Design review of a nanobody against a Lactobacillaceae thioredoxin family protein

Target sequence, possibly one domain of the protein: MNVINDKDIIVLGTGCPKCKKLSDNVQKVINDNNLKQSFTYLTDSVLMANLGIMSSPALIIHGNTVSTGKLLTSKEIVKLFQQNNIL

Starting nanobody (VHH) sequence: QVQLVESGGGLVQPGGSLRLSCAASGFGSGINVVGWYRQAPGKQRELVARFLTASRAAYADSVKGRFTISGDNAKNTVYLQMNSLKPEDTAVYYCNAAWYERGRYSDPYNYWGQGTQVTVSS

Here is the predicted structure of the unmutated complex.
Amino acid sequence: MNVINDKDIIVLGTGCPKCKKLSDNVQKVINDNNLKQSFTYLTDSVLMANLGIMSSPALIIHGNTVSTGKLLTSKEIVKLFQQNNIL
Amino acid sequence: QVQLVESGGGLVQPGGSLRLSCAASGFGSGINVVGWYRQAPGKQRELVARFLTASRAAYADSVKGRFTISGDNAKNTVYLQMNSLKPEDTAVYYCNAAWYERGRYSDPYNYWGQGTQVTVSS
Repeated sequence: MNVINDKDIIVLGTGCPKCKKLSDNVQKVINDNNLKQSFTYLTDSVLMANLGIMSSPALIIHGNTVSTGKLLTSKEIVKLFQQNNIL
Repeated sequence: QVQLVESGGGLVQPGGSLRLSCAASGFGSGINVVGWYRQAPGKQRELVARFLTASRAAYADSVKGRFTISGDNAKNTVYLQMNSLKPEDTAVYYCNAAWYERGRYSDPYNYWGQGTQVTVSS
């Protein structure tokens, strides 16, 4: 049974349009850079509350919340991936 | 076919301990948000404990410090260690896995076990 681990790229949200658009942007960066890492979109309000996330969507890399409440552009996502040793 | 099978429930005196097991089979690739829920007679089902990540968990305030969720990846099994049990812990305990497909937005598929009865009574 696979649970969230430190190699996962997670978009955590409520299913709103901004949340879905962020997941699209993350997937595009993964595809454009031929990344093999997994990506998953989660809609879990209990997880959001327990991580202290007050604004959706959130981007989680290696178990750490790296952005909240923002629709990140592809360029911003690339920078976050570089900062977290994905790129 | 996906299955979740709970075991380890029973009758125990106040202050006692029980260890619940949730054995899983049939999951494909993807990510599971796994937790324990309980439902007492006449009450709504409530979250007891849930994994946040493989190494971090969240607990209901009423069970913090008494209950511990853990897992054994080799056995595809999740556990709930319940210590210092109180009559208020009497309920049917359910294992839940919300399974998320990789690589795109989708709603989770929710899988539930049959439940195991825990009764705390003198």

The site had three main parts. The target's N-terminus, Met1 to Ile4, lay against the binder's CDR1, CDR2 and framework. Target Asp44 and the helix carrying Val46, Leu47 and Asn50 faced CDR2. CDR3 ran along target Ser38 to Leu42, a loop leading into a strand, and reached target Gly15 and Lys20.

All structures and outcomes were computed, and none was measured by experiment. Numbering is sequential along each chain, and residues are the binder's unless assigned to the target. Each round applied several replacements to the parent, the best design up to that point, and was compared with it.

Round 1. For p.Gly30Ala, p.Tyr100Leu and p.Ser106Asn, the model expected binding to fall. The variant could not be placed reliably on the target. In the parent, the Gly30 backbone hydrogen-bonded to target Asn2, Tyr100 lay against target Thr40 and Leu42, and Ser106 only grazed target Tyr41. Leucine may have covered the strand less well than a flat aromatic ring.

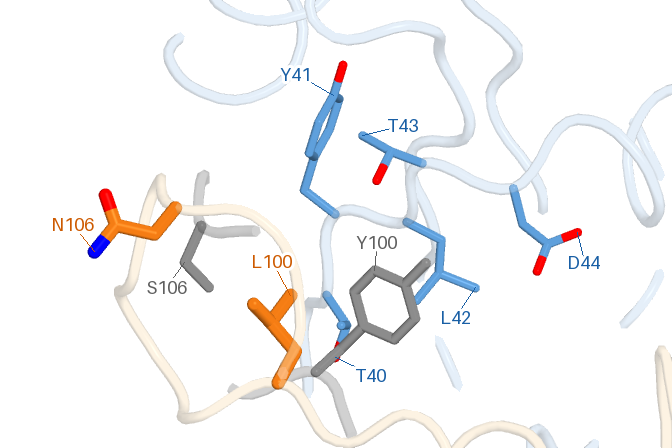
Replacements p.Tyr100Leu and p.Ser106Asn are overlaid on the parent's pose near target Thr40 to Asp44, with old side chains gray, new ones orange and target residues blue. Each close-up shows one of several predicted models, with close polar atoms joined by dashes; the discussion ignores those that don't recur across predictions.

Round 2. With p.Val34Trp and p.Tyr105Asp, the binder was predicted to hold the target less tightly. No dependable pose emerged. Val34 had touched target Met1, and Tyr105 had rested against target Gly15, Lys20 and Tyr41. Tryptophan may have crowded the methionine, while a short, charged aspartate would offer little of tyrosine's packing surface.

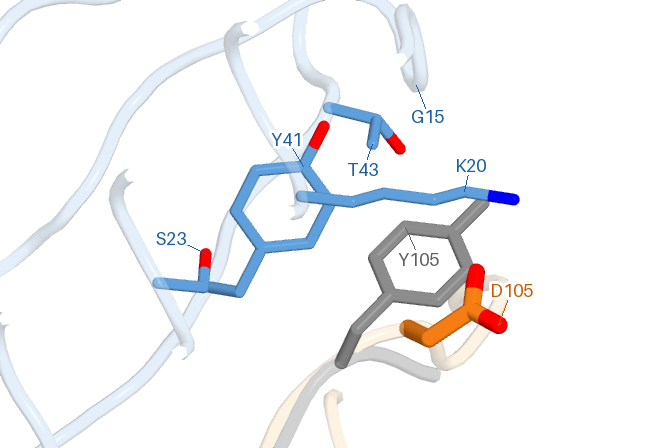
Replacement p.Tyr105Asp is shown with target Gly15, Lys20 and Tyr41.

Round 3. In the p.Ser29Asp and p.Leu52Ile variant, predicted recognition of the target was better, and it became the parent. Ser29 had brushed target Asn2, whereas Asp29 made no stable contact. Ile52 kept leucine's contact with target Asn50 but lost target Leu47. Elsewhere, Val33 met target Asp44, Val34 met target Val3, and Tyr105 hydrogen-bonded to the target Gly15 backbone, while Gly30 released target Asn2 and Tyr100 left target Thr40. The benefit may have come from this wider resettling, since neither replaced residue gained a contact.

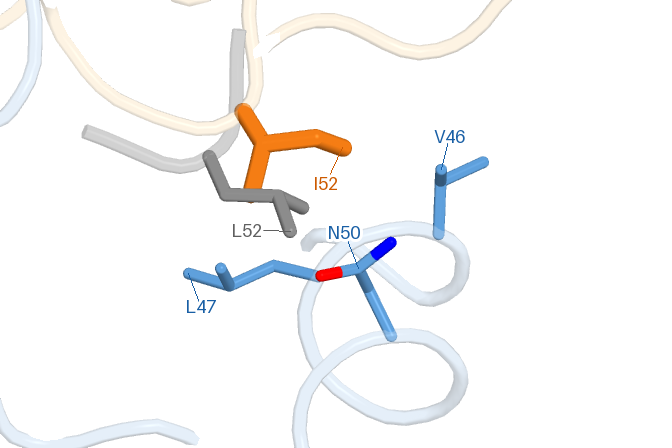
Replacement p.Leu52Ile is shown with target Val46, Leu47 and Asn50.

Round 4. In the presence of p.Arg104Tyr and p.Asp107Glu, modelled binding appeared diminished. Arg104 had skimmed target Phe39 and Tyr41, whereas Tyr104 lay against target Asp24; position 107 had no steady partner either way. Ile52 gained target Leu51, but Tyr105 lost its packing on target Gly15 and its hydrogen bonds to the backbone of target Gly15 and Cys16. The new contacts may have been too modest to compensate.

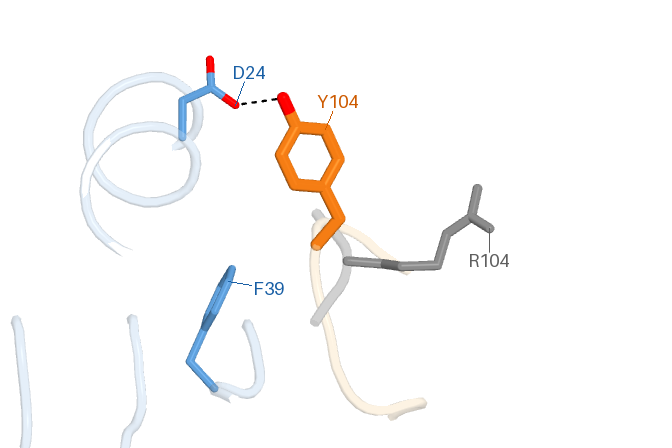
Replacement p.Arg104Tyr is shown with target Asp24 and Phe39.

Round 5. The pair p.Ala97Thr and p.Arg102Tyr was evaluated for its effect on binding, and the prediction was strongly unfavorable. The complex could not be modelled with confidence. Ala97 had scarcely reached target Met1, but the parent's Arg102 formed a salt bridge with target Asp8 and a hydrogen bond with target Thr40. Neutral tyrosine could not supply that charge pairing, a plausible part of the loss.

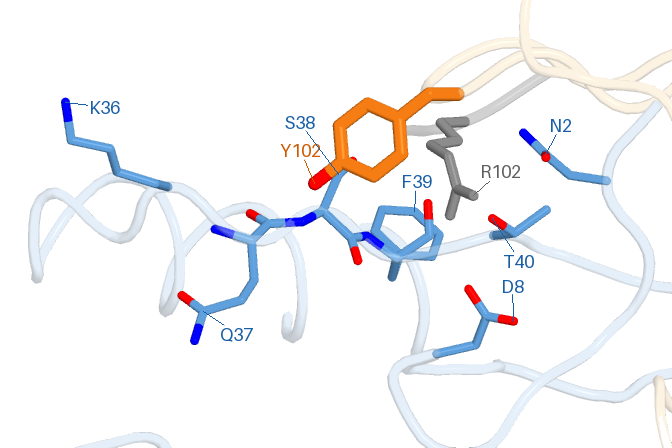
Replacement p.Arg102Tyr is overlaid on the parent's pose near target Asp8, Ser38 and Thr40.

Round 6. The variant with p.Ile31Leu, p.Gly103Glu and p.Ser106Thr was computed to bind far less strongly than the parent. Its placement was uncertain. Ile31 had nestled among target Val3, Ile4, Asp8 and Thr40, the Gly103 backbone had hydrogen-bonded to target Ser38 and Phe39, and Ser106 had been peripheral. A side chain at 103 may have obstructed the close approach of the backbones, and leucine's different branching may have fitted poorly at 31.

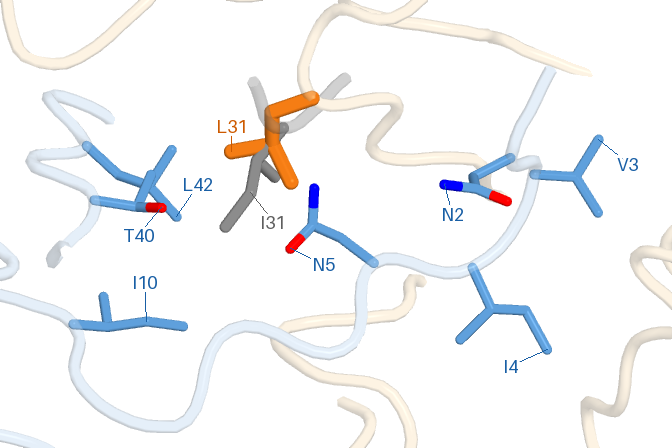
Replacement p.Ile31Leu is shown with target Val3, Ile4 and Thr40.

Round 7. For p.Tyr100Phe and p.Tyr105Val, binding was expected to fall. Phe100 still covered target Leu42 but, lacking a hydroxyl, lost the hydrogen bond to target Thr43. Val105 touched only target Phe39 and Tyr41, giving up tyrosine's reach to target Gly15, Cys16, Cys19, Lys20 and Ser23. Contacts with target Met1, Ile4 and Asp44 also lapsed elsewhere, suggesting effects beyond CDR3.

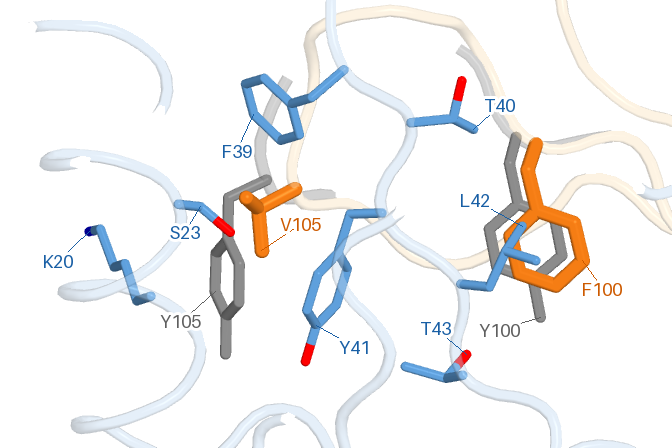
Replacements p.Tyr105Val and p.Tyr100Phe are shown with target Lys20, Ser23 and Phe39 to Thr43.

Round 8. With p.Val33Ile and p.Arg104Tyr, the binder was predicted to hold the target far less tightly. Position 33 switched from target Asp44 to target Ile4, and Tyr104 only grazed target Tyr41. Ile52 gained target Leu47 and Leu51, but Phe27 left target Met1, Val34 left target Val3, and Tyr105 lost its bond to target Gly15. The extra bulk at 33 may have unsettled CDR1.

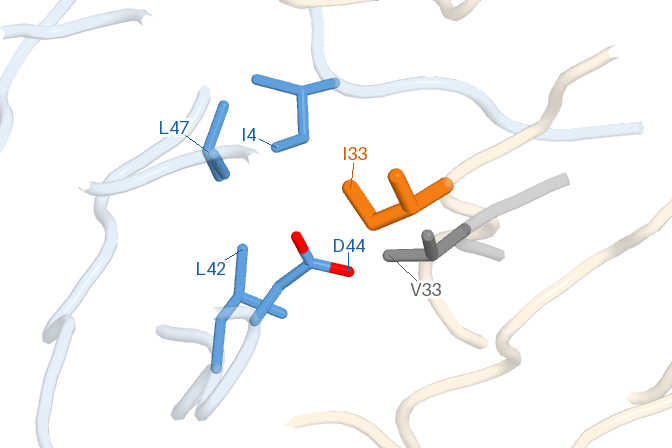
Replacement p.Val33Ile is shown with target Ile4, Leu42, Asp44 and Leu47.

Round 9. In the p.Phe27Leu and p.Phe51Asn variant, predicted recognition was much poorer. Leu27 still touched target Met1, but Asn51 hardly reached target Val3, against which Phe51 had packed. Val34 also lost target Val3 and Val33 lost target Asp44, though Ile52 gained target Leu47. A smaller, polar residue at 51 probably weakened the hydrophobic cover over the target's N-terminal segment.

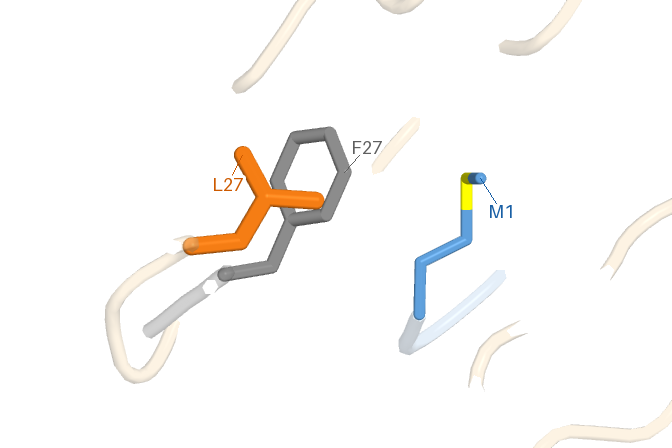
Replacement p.Phe27Leu is shown with target Met1.

Round 10. In the presence of p.Asn32Gly, p.Arg102Pro and p.Asp107Pro, modelled binding appeared greatly diminished. Gly32 kept the backbone bond to target Asn2 but no longer packed against target Met1. Pro102 gave up arginine's links to target Asp8 and Thr40, and position 107 remained unengaged. Besides removing contacts, the replacements may have distorted CDR3, since proline restricts the backbone.

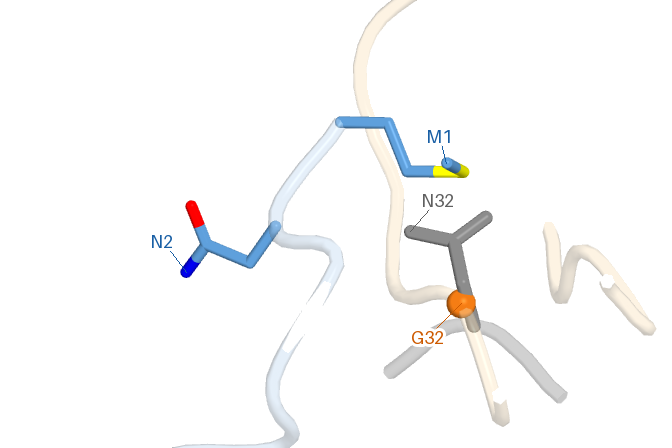
Replacement p.Asn32Gly is shown with target Met1 and Asn2.

Round 11. The set p.Ile31Pro, p.Asn32Asp and p.Tyr105Thr was evaluated for binding, and the computed verdict was strongly unfavorable. No trustworthy pose was found. Ile31 and Asn32 had held the target's N-terminal segment, and Tyr105 had spanned from target Gly15 to target Tyr41. Both regions may have suffered, with proline constraining CDR1, aspartate putting charge beside target Met1, and threonine lacking tyrosine's reach.

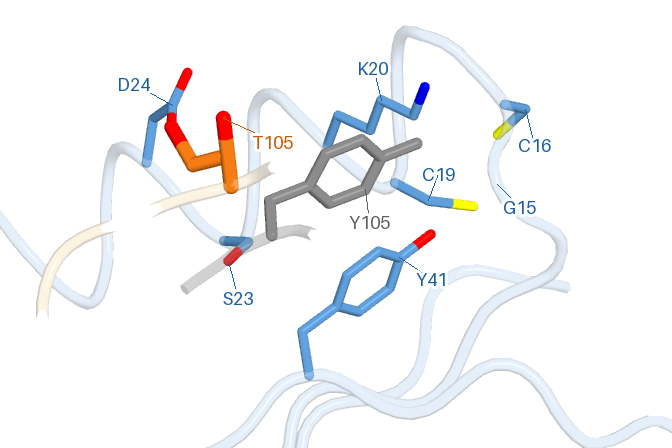
Replacement p.Tyr105Thr is shown with target Gly15, Cys16, Lys20 and Tyr41.

Round 12. The variant with p.Arg102Ile and p.Gly103Ser was predicted to bind far less strongly than the parent. It had no reliable placement. Isoleucine could reproduce neither arginine's salt bridge to target Asp8 nor its hydrogen bond to target Thr40, and serine may have disturbed glycine's backbone pairing with target Phe39. The two effects could not be separated.

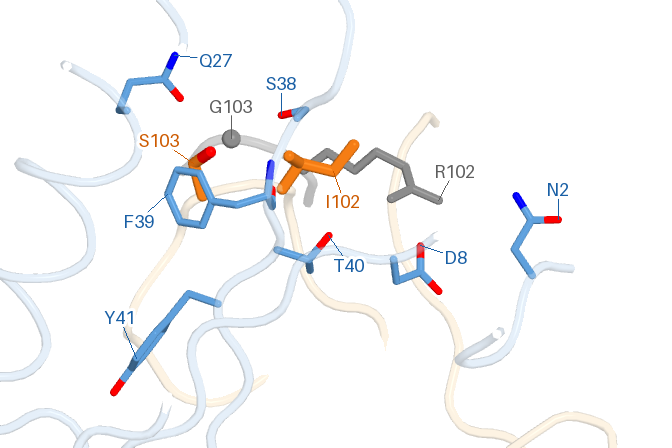
Replacements p.Arg102Ile and p.Gly103Ser are overlaid on the parent's pose near target Asp8, Phe39 and Thr40.

Round 13. For p.Val34Gly and p.Arg104Lys, the model expected binding to drop. The binder adopted a different pose. Gly34 lost valine's contacts with target Met1 and Val3, while Lys104, like arginine, stayed marginal, brushing target Gln27 and Phe39. Removing the valine side chain may have left the target's N-terminus without a hydrophobic support.

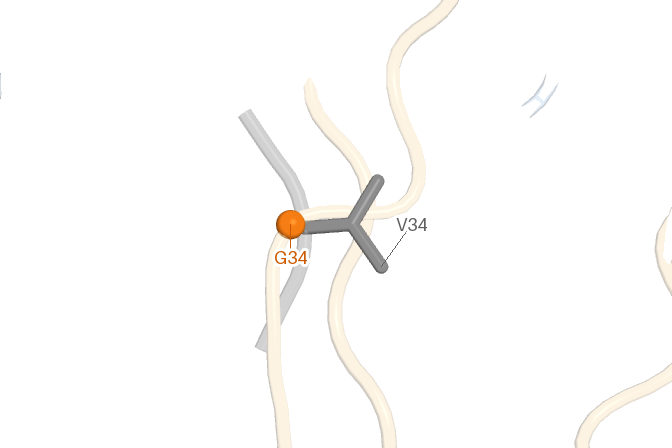
Replacement p.Val34Gly is shown with the parent overlaid on the new pose and no target residue near enough to draw.

Round 14. With p.Arg50Tyr, p.Arg104Lys and p.Tyr105Lys, the modelled binder appeared to bind far less tightly. The pose changed here too. Tyr50 lay against target Leu42 and Leu47, where Arg50 had formed a salt bridge with target Asp44 and touched target Val46. Neither lysine found a steady partner. The new packing apparently could not offset losing both the charge pair and the Tyr105 contacts.

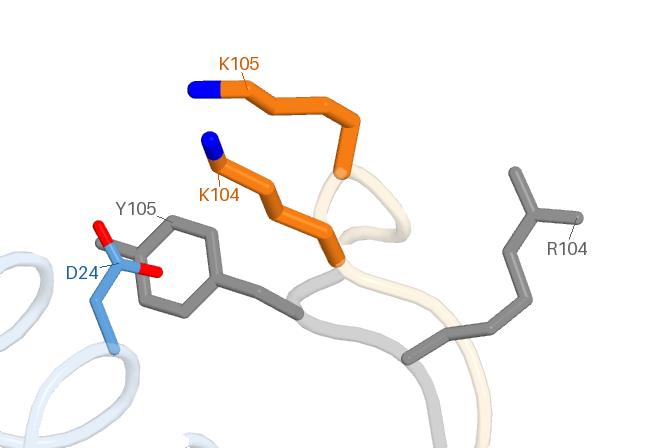
Replacements p.Tyr105Lys and p.Arg104Lys are shown near target Asp24, with the parent overlaid on the new pose.

Round 15. In the p.Val34Ala and p.Tyr100Phe variant, computed recognition was much poorer. No convincing complex was obtained. Alanine shortened the side chain that had met target Met1 and Val3, and phenylalanine removed the hydroxyl available to target Thr43. Though conservative, these replacements may have loosened two separate anchors at once.

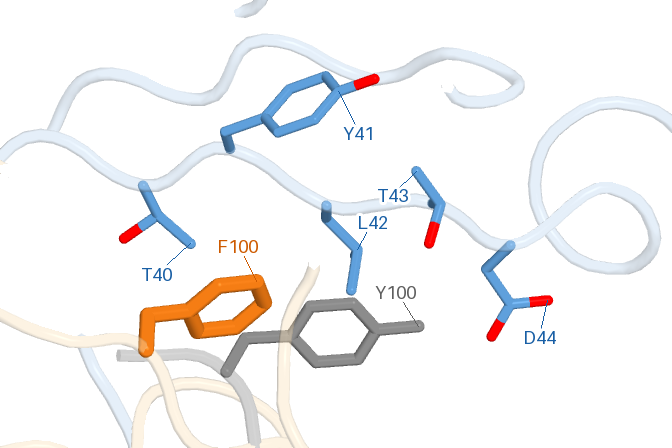
Replacement p.Tyr100Phe is shown with target Thr40 to Asp44.

Round 16. In the presence of p.Glu101Lys, p.Arg104Tyr and p.Asp107Glu, predicted binding was enhanced, and this variant became the parent. Unlike the marginal arginine, Tyr104 settled against target Ser23, Asp24, Gln27 and Phe39 and hydrogen-bonded to that aspartate. Gly103 gained a backbone bond with target Tyr41, Tyr100 bonded to the target Asp44 backbone, and Ile52 reached target Leu51. Ile31 lost target Ile4, and Tyr105 lost its bonds to target Gly15 and Cys16. Only p.Glu101Lys distinguished this variant from that of round 4, so it made the difference in this background. Its own contacts did not explain why: like glutamate, Lys101 merely grazed target Thr40. With Glu107 also unengaged, the charge reversal may have acted by reshaping CDR3.

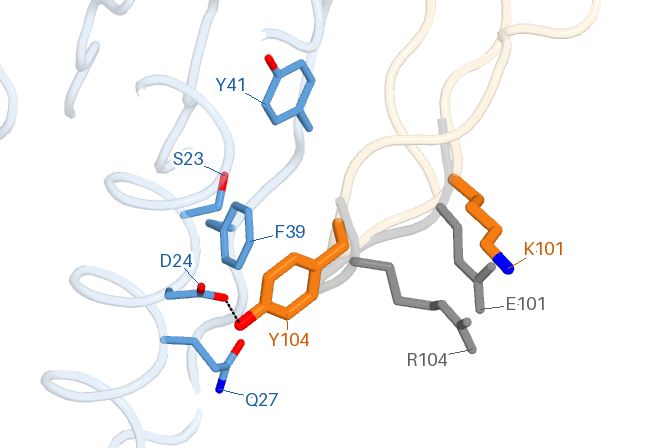
Replacements p.Arg104Tyr and p.Glu101Lys are shown with target Ser23, Asp24, Gln27 and Phe39.

Round 17. The pair p.Asn32Ser and p.Thr53Val was evaluated for binding, and the prediction was strongly unfavorable. Ser32 kept asparagine's contacts and added a backbone bond to target Ile4, while Val53 kept target Ile4 and added target Gly63. Gly30 and Ile31 also gained contacts. However, Ala54 lost its backbone bond to target Ile4, Val34 lost target Val3, and Val33 lost target Asp44. The target's N-terminal segment may have shifted into a poorer arrangement despite the additions.

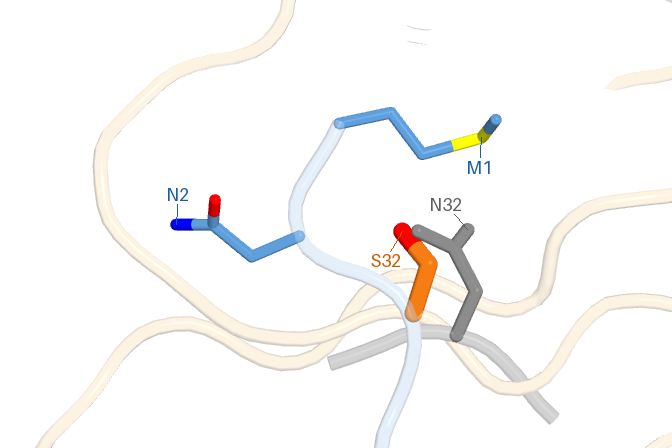
Replacement p.Asn32Ser is shown with target Met1 and Asn2.

Round 18. The variant with p.Tyr100Gln and p.Pro108Leu was expected to bind far less strongly than the parent. Its pose remained unresolved. Tyr100 had covered target Leu42 while hydrogen-bonding to target Thr43 and Asp44, a dual role that flexible glutamine probably filled poorly. Pro108 had only skimmed target Thr43 but may have stiffened the loop.

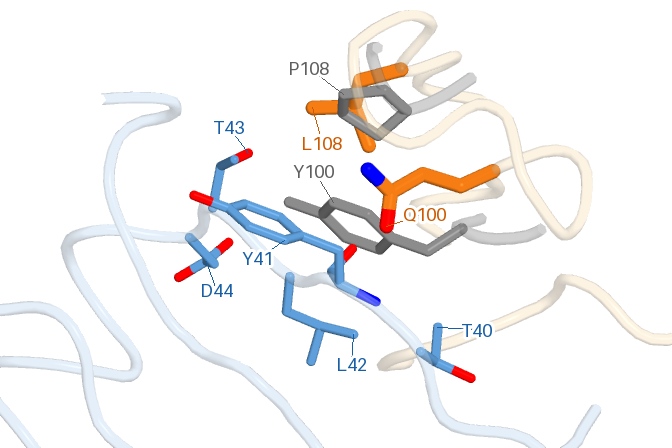
Replacements p.Tyr100Gln and p.Pro108Leu are overlaid on the parent's pose near target Thr40 to Asp44.

Round 19. For p.Arg56Glu, p.Arg102Ser and p.Gly103Leu, the model expected binding to fall sharply. The binder could not be positioned with confidence. Arg56 had made only glancing contact with target Leu51 and Gly63. More likely causes were the removal of Arg102's salt bridge to target Asp8 and added bulk where Gly103 had paired with the backbone of target Phe39 and Tyr41.

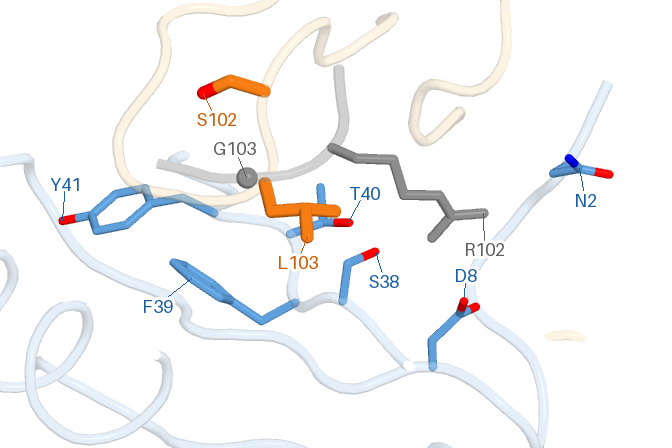
Replacements p.Arg102Ser and p.Gly103Leu are overlaid on the parent's pose near target Asp8, Phe39 and Tyr41.

The best design came from round 16 and carried p.Ser29Asp, p.Leu52Ile, p.Glu101Lys, p.Arg104Tyr and p.Asp107Glu. It was predicted to bind far better than the starting nanobody, with moderate confidence in its modelled interface.

Final sequence: QVQLVESGGGLVQPGGSLRLSCAASGFGDGINVVGWYRQAPGKQRELVARFITASRAAYADSVKGRFTISGDNAKNTVYLQMNSLKPEDTAVYYCNAAWYKRGYYSEPYNYWGQGTQVTVSS

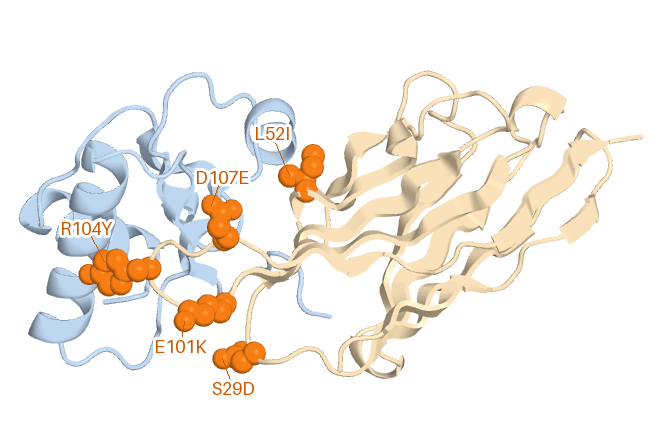
The whole final complex is shown with the target pale blue, the binder pale orange and side chains that differ from the start as orange spheres.

The predictions favored a binder that enclosed the target's N-terminus in mostly hydrophobic side chains: Phe27, Val34 and Val78 around target Met1, and Val34 and Phe51 against target Val3. Backbone bonds from Asn32 and Ala54 secured that segment, with Ile31 alongside on target Asp8 and Thr40. Near the helix, the favored arrangement put positive Arg50 and compact Val33 against target Asp44, and aliphatic Ile52 against target Leu47, Asn50 and Leu51.

In CDR3, the predictions favored a ring with a hydroxyl at 100, arginine at 102 for target Asp8, glycine at 103 for backbone pairing, and tyrosine at 105 against target Gly15 and Tyr41. Tyrosine at 104 extended the interface around target Asp24, but was favored only in the company of Lys101 and Glu107. Because replacements came in groups, most individual preferences remained inferences. On that evidence, the changes to avoid were resizing Val34, disturbing positions 31 to 33, removing the charge at 50 or 102, adding a side chain at 103, and replacing Tyr100 or Tyr105.